# Nanobody mutations at the interface with endoribonuclease YbeY

The target was endoribonuclease YbeY from a Verrucomicrobiota bacterium.

Target sequence: MQVQVLNRQRKHRIAAQDLARFGIDLLPRVREIARTGELPEQILVALVSDRKISAIHKQFMNLACPTDVVTFQHGEIIISVDTAARQASEYGTSLLHELRLYIAHGLLHLAGYDDHSKEGFQEMCALQEAFARDRPKLPRDK

Starting nanobody, numbered sequentially along the chain: QVQLVETGGGLVQPGGSLRLSCTASGFDFSKNAMTWYRQAPGKQRELVAVIFALDGLTNYTDSVRGRFTISRDNTKNMVYLQMNSLKPEDTAVYYCNVNGDESWGQGTQVTVSS

Computed backbone of the complex, before any changes:
Amino acid sequence: MQVQVLNRQRKHRIAAQDLARFGIDLLPRVREIARTGELPEQILVALVSDRKISAIHKQFMNLACPTDVVTFQHGEIIISVDTAARQASEYGTSLLHELRLYIAHGLLHLAGYDDHSKEGFQEMCALQEAFARDRPKLPRDK
Amino acid sequence: QVQLVETGGGLVQPGGSLRLSCTASGFDFSKNAMTWYRQAPGKQRELVAVIFALDGLTNYTDSVRGRFTISRDNTKNMVYLQMNSLKPEDTAVYYCNVNGDESWGQGTQVTVSS
């Protein structure tokens, strides 16, 4: 099982390897809560601009948790970095934190969660926050 | 078949405490995250807290963070919810669950009334 991050935008500086590691480290927890039988063997996270994602924004424009992620069940997660940056500014968080939330959100969709209802949305927000707020696996003083 | 039995609810005053317990069977408890949900009258179920099996990571909905603590005992197949500083808005039937499985227990009623 692999997670790769492909940066297709130039406006924001992105540590793509750190995001890929986050996704890989998150997979065992995603499996614990998966509602589908299997995750895709290969998962690609594509980091794009607002313009590139806008053709498919219609499906995600109504998210109450402020994320803008397009997920295809074959294992592709498309993330607008422009949207993540605006949300980081609005909420007083970092761009890295928001991108981690978006990756977690996409992985939850692949695991069979959806956010079409208020209840589903609240559920996904709580789970993705847990994943993004996780304690580091690296040895660090706490 | 998944079976979940919730206990420990009751009537308490605002500021009081309760400890909920959930006995789980019919699945590999030690490999699955466990979740507490609650449902207030006239509302849909909402997630309250989650605890993961792999590393014990927990999370909470914002309205209970700092007041509620989820824990688990894999040797007894039990999950717990310690609820402190209870408020009237915490009044609900509380349910435990695994992965949103359609098998639900009867829940346990928590009523916070002044």

All structures and outcomes described here were computed, and none was measured experimentally.

## CDR2 and CDR3 contacts

In step 1, the binder mutations Leu57→Gly and Thr58→Ala gave far better predicted binding than the starting design. In CDR2, Leu57 had rested against target Arg29 and Ala130, while Thr58 had no stable contact. Both replacements only grazed Arg29. Nearby, binder Asn59 exchanged a hydrogen bond to the backbone of target Ala126 for one to Arg29, and binder Ala33 gained packing against target Glu32. The smaller residues may have let the loop settle differently, although their effects were not separated. Both were retained.

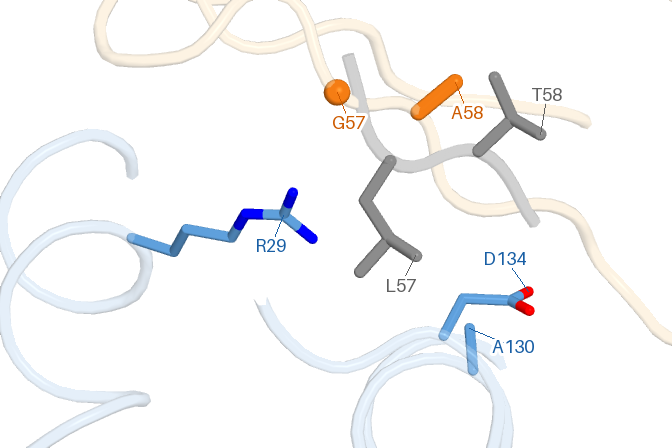
Leu57→Gly and Thr58→Ala, with old side chains in gray, new ones in orange, and target Arg29, Ala130 and Asp134 in blue. Here and below, any dashes link polar atoms that lie close in one sampled model; a bond that most other predictions lack is treated as absent in the text.

With Leu54→Val and Asn99→Arg in step 2, the modelled grip on the target tightened. Binder Val54 kept the contact with target Pro28 and the backbone hydrogen bond to Glu32, and added packing against Glu32. In CDR3, Asn99 had hydrogen-bonded to target Tyr113 and the Ile33 backbone. Arg99 instead reached the backbone of target Arg31, Glu32 and Ala34, where carbonyls exposed at a helix end plausibly suited its guanidinium group. The pair was carried forward.

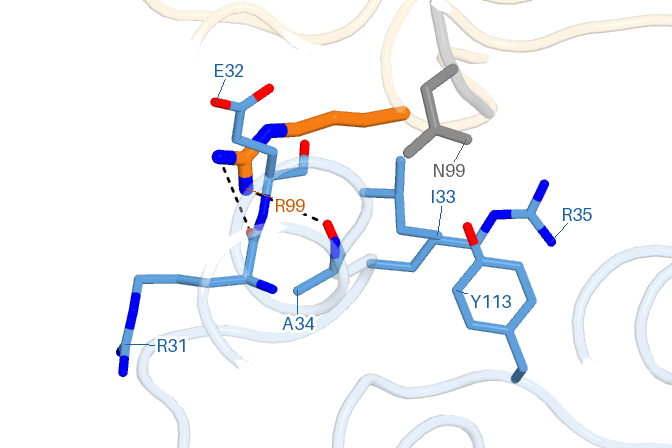
Asn99→Arg beside target Arg31 to Arg35 and Tyr113.

## CDR2 between target Arg29 and Phe131

Step 3 examined Asn59→Thr and Gly100→Ser, which left predicted binding about level with the best design so far. Binder Thr59 still lay against target Ala130 and Phe131 but lacked the asparagine's hydrogen bonds to target Arg29 and the backbone of Ala130 and Asp134, suggesting that these added little. Binder Ser100, like the glycine, scarcely met target Arg35. Neither mutation was kept.

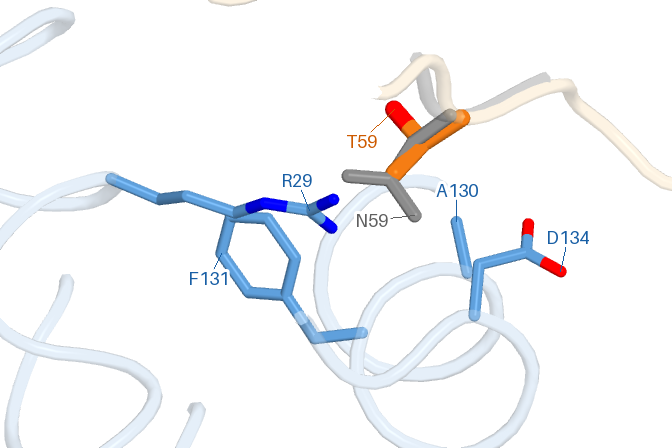
Asn59→Thr with target Arg29, Ala130, Phe131 and Asp134.

Checked in silico in step 4, Phe52→His with Gly57→Thr looked like a large downgrade and was discarded. Binder Phe52 had packed against target Arg29, Glu32 and Phe131, but the variant could not be placed reliably, so its contacts were unknown. A smaller, more polar ring at 52 or crowding at 57 could have been responsible.

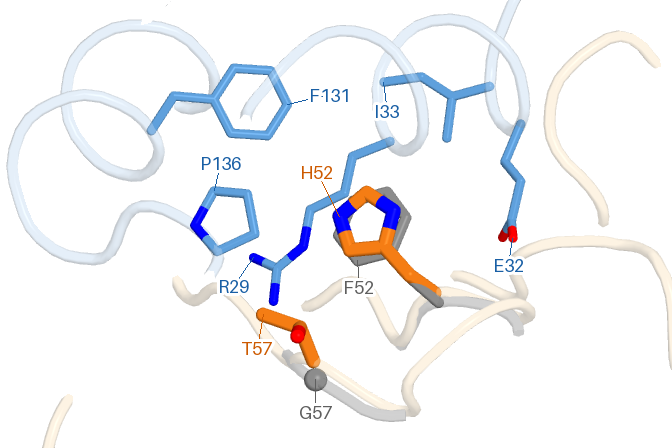
Phe52→His and Gly57→Thr, overlaid on the earlier pose, near target Arg29, Glu32, Ile33 and Phe131.

Under Phe52→Tyr and Asn59→His in step 5, interaction with the target was predicted to be more favorable. Binder Tyr52 stayed against target Arg29 and Glu32 but left Phe131. Binder His59 covered target Ala130 and Phe131 without the asparagine's hydrogen bonds. Elsewhere, binder Arg45 gained a salt bridge to target Glu119, and binder Leu47 and Arg99 gained packing against target Glu123 and Glu32, respectively. A hydroxyl-bearing ring may have suited the charged surroundings of position 52. This variant became the best design so far.

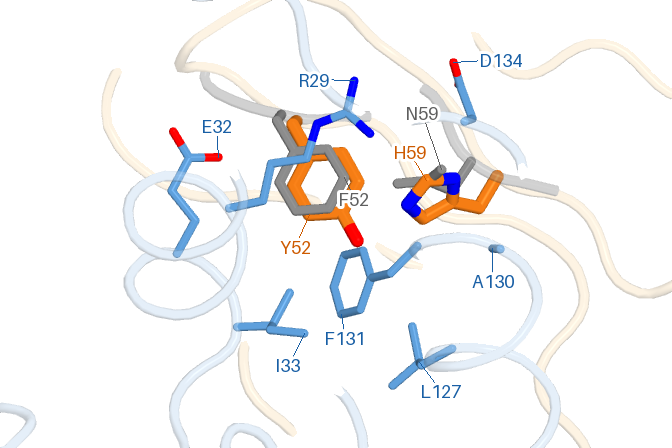
Phe52→Tyr and Asn59→His among target Arg29, Glu32, Ala130 and Phe131.

## The loops around target Glu32 and Arg35

According to the prediction in step 6, the variant with Lys31→Tyr and Arg99→Tyr bound far worse than the best design so far. It yielded no dependable pose and was dropped. In CDR1, Lys31 had only brushed target Glu32, whereas binder Arg99 had hydrogen-bonded to the backbone of target Arg31 and Ala34. Loss of the arginine therefore seemed the likelier cause.

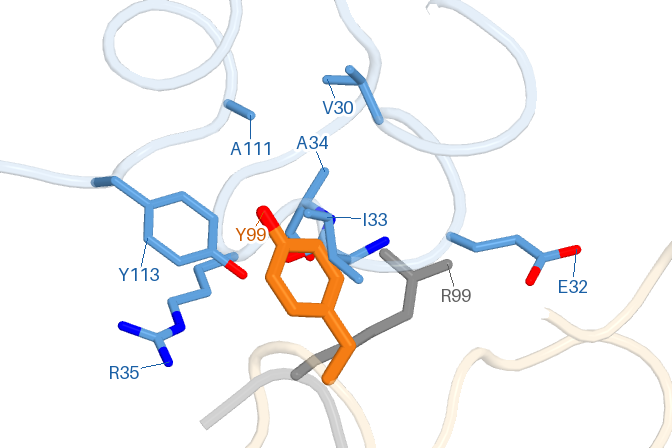
Arg99→Tyr, overlaid on the earlier pose, near target Glu32 to Arg35 and Tyr113.

With Val54→Ile and Gly100→Asp in step 7, the computed grip loosened, and neither was retained. Binder Asp100 formed a salt bridge with target Arg35, which the glycine had hardly reached. However, binder Ile54 lost target Pro28 while keeping Glu32, and binder Arg99 no longer lay against target Ile33. The new charge pair apparently did not repay the lost packing.

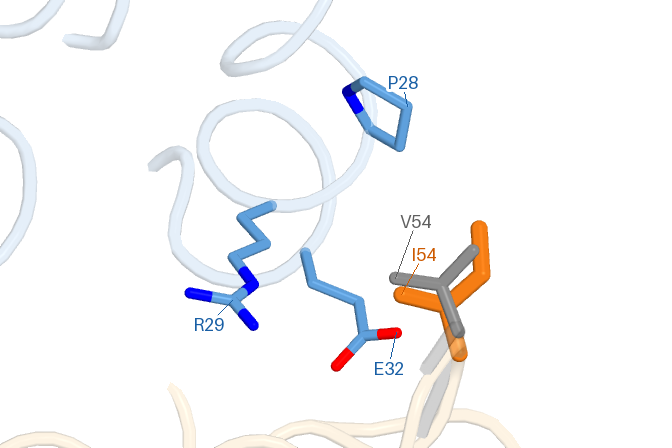
Val54→Ile beside target Pro28, Arg29 and Glu32.

Step 8 examined Asp55→Trp and Arg99→Lys, which severely impaired predicted binding and were not kept. No reliable complex emerged. Tryptophan could not reproduce the salt bridge from binder Asp55 to target Arg29. Lysine preserved the charge at 99, but its amine was probably less able than a guanidinium group to span the target's backbone carbonyls.

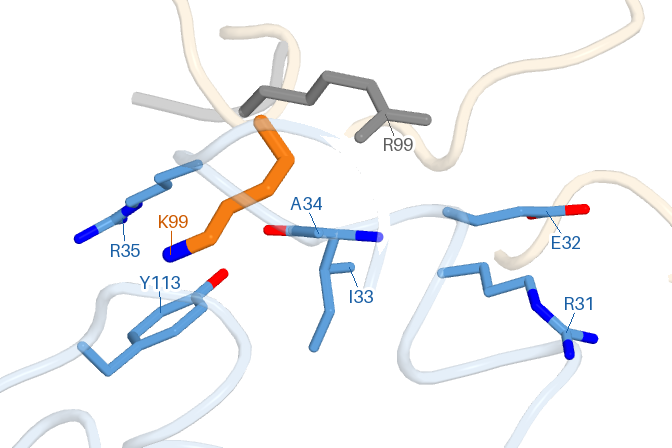
Arg99→Lys, overlaid on the earlier pose, with target Arg31 to Arg35 and Tyr113.

Assessed computationally in step 9, Ala53→Val with Gly100→Asp appeared to be a downgrade and was set aside. Binder Ala53 had made a backbone hydrogen bond to target Glu32. In the variant the nanobody shifted, placing Val53 against target Phe60, Phe72 and His74, with a backbone hydrogen bond to Glu76. Binder Asp100 had no consistent partner. The original site may have lacked room for a branched residue at 53, although the aspartate could also have contributed.

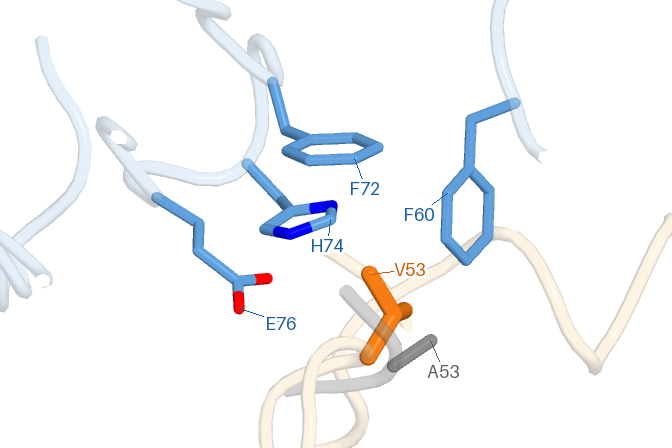
Ala53→Val, with the old binder overlaid on the new pose, near target Phe60, Phe72, His74 and Glu76.

Under Tyr52→Val and Arg99→Met in step 10, the modelled interaction was strongly disfavored, and the pair was discarded. The binding geometry was too uncertain to assign contacts. Valine removed the ring that had lain on target Arg29 and Glu32, and the methionine side chain could not donate hydrogen bonds to the target backbone. Either loss might have sufficed.

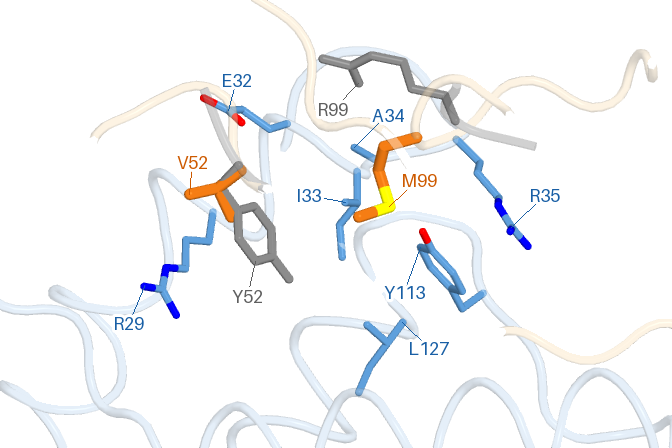
Tyr52→Val and Arg99→Met, overlaid on the earlier pose, near target Arg29 and Glu32 to Arg35.

## CDR2 and neighboring loops across the target helices

In the prediction for step 11, the variant with Val54→Leu and His59→Asn bound about as well as the best design so far, which stayed unchanged. Binder Leu54 kept target Pro28 and the backbone hydrogen bond to Glu32 but no longer packed against Glu32. Binder Asn59 remained on target Ala130 and Phe131 and regained hydrogen bonds to Arg29 and the Asp134 backbone. With Tyr52 present, this pair of starting residues seemed to be tolerated.

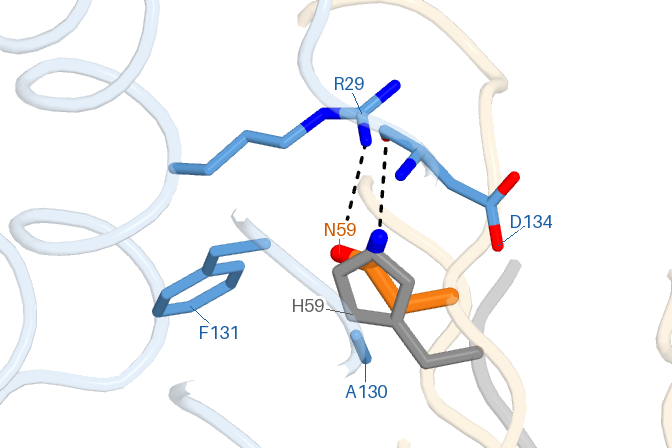
His59→Asn with target Arg29, Ala130, Phe131 and Asp134.

With Tyr52→Trp and Arg99→Lys in step 12, the predicted grip slackened, and neither was adopted. Binder Trp52 kept target Arg29 and Glu32 and extended to Ala130 and Phe131. Binder Lys99 touched target Ile33 and made a backbone hydrogen bond to Arg35, but the arginine's bonds to target Arg31 and Ala34 were gone. Binder Tyr37 also lost its hydrogen bond to target Arg35. Broader aromatic contact apparently did not offset these losses.

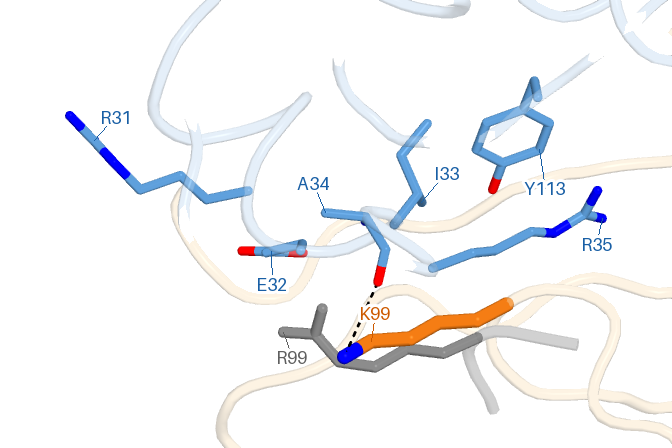
Arg99→Lys beside target Arg31 to Arg35 and Tyr113.

Step 13 examined Asn32→His and Val54→Tyr, which weakened computed binding and were dropped. Binder position 32 remained at the fringe of target Glu32. Binder Tyr54 kept target Pro28 and reached Leu138 but gave up packing against Glu32. Binder Arg99 also lost its packing there, along with its bond to the target Arg31 backbone, so the bulky ring may have disturbed the fit beyond CDR2.

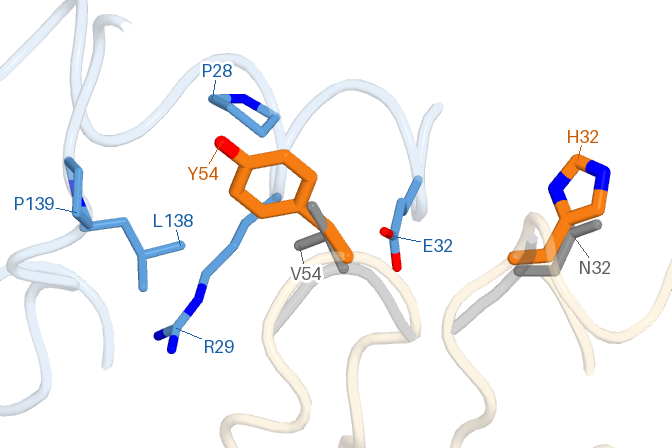
Asn32→His and Val54→Tyr with target Pro28, Arg29, Glu32 and Leu138.

Checked in silico in step 14, Asp55→Asn with Gly57→Leu looked like a major downgrade and was not retained. Neutral binder Asn55 lost the salt bridge to target Arg29 and only skimmed that residue, as did binder Leu57. The missing charge offered a direct explanation, although renewed bulk at 57 was also consistent with steps 1 and 4.

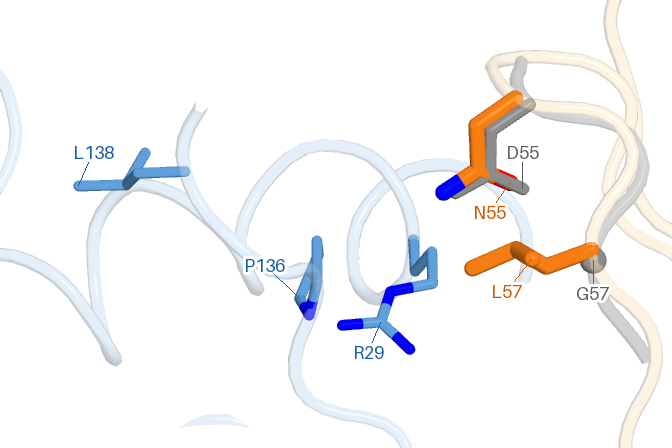
Asp55→Asn and Gly57→Leu near target Arg29, Pro136 and Leu138.

Under Tyr52→Phe and Val54→Leu in step 15, interaction was predicted to be less favorable, and the pair was not kept. Binder Phe52 added contacts with target Ile33 and Phe131, but binder Leu54 retained only its backbone hydrogen bond to target Glu32. Framework Gln44 and Leu47 lost packing against target Glu119 and Glu123, respectively. Because Leu54 had been tolerated in step 11, the result hinted at a preference for tyrosine at 52, which the ring's own contacts did not explain.

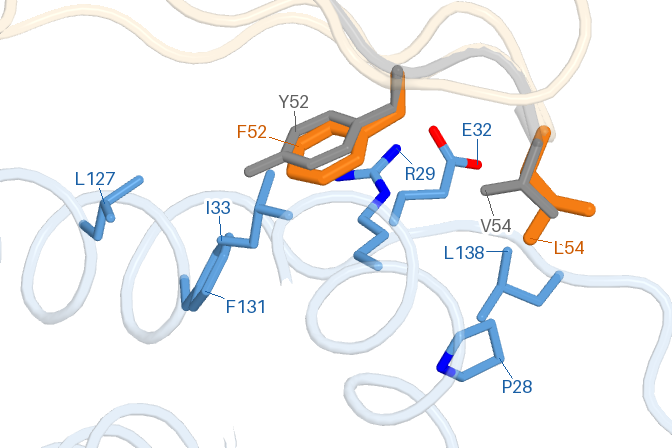
Tyr52→Phe and Val54→Leu among target Pro28, Arg29, Glu32, Ile33 and Phe131.

## The whole interface

The best design overall came from step 5 and carried Phe52→Tyr, Leu54→Val, Leu57→Gly, Thr58→Ala, Asn59→His and Asn99→Arg. It was predicted to bind far better than the starting nanobody, with a confidently modelled interface.

Final sequence: QVQLVETGGGLVQPGGSLRLSCTASGFDFSKNAMTWYRQAPGKQRELVAVIYAVDGGAHYTDSVRGRFTISRDNTKNMVYLQMNSLKPEDTAVYYCNVRGDESWGQGTQVTVSS

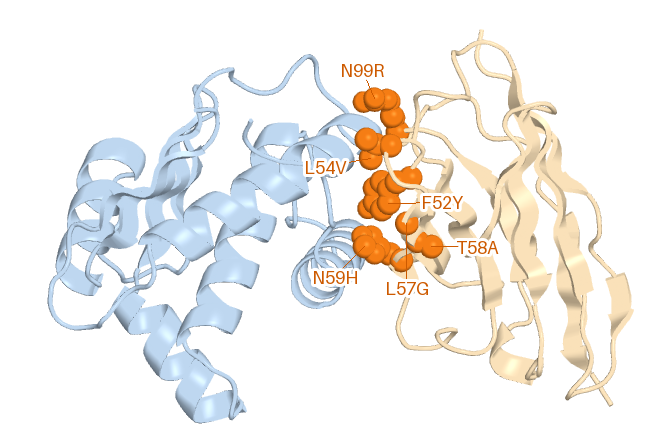
The final complex, with the target in pale blue, the binder in pale orange and side chains that differ from the start as orange spheres.

Because mutations came in pairs, preferences at single positions remained inferences. The predictions favored a binder built around the target segment from Pro28 to Ala34: tyrosine at 52 against target Arg29 and Glu32, aspartate at 55 paired with Arg29, and arginine at 99 bonded to the backbone at the helix end. Binder Ala33, Ala53 and Val54 held target Glu32 through backbone hydrogen bonds. Small residues were favored at binder positions 57 and 58, while 59 accepted histidine, asparagine or threonine against target Ala130 and Phe131. In the unmutated framework, Tyr37 and Leu47 met target Glu123, and Arg45 and Asp62 formed salt bridges with target Glu119 and Arg133, respectively.

The predictions disfavored variants that replaced binder Arg99 or Asp55, put histidine or valine at 52, enlarged 53 or 57, or carried isoleucine or tyrosine at 54. Variants with Trp52 or Asp100 also fared worse, even when those residues made new contacts.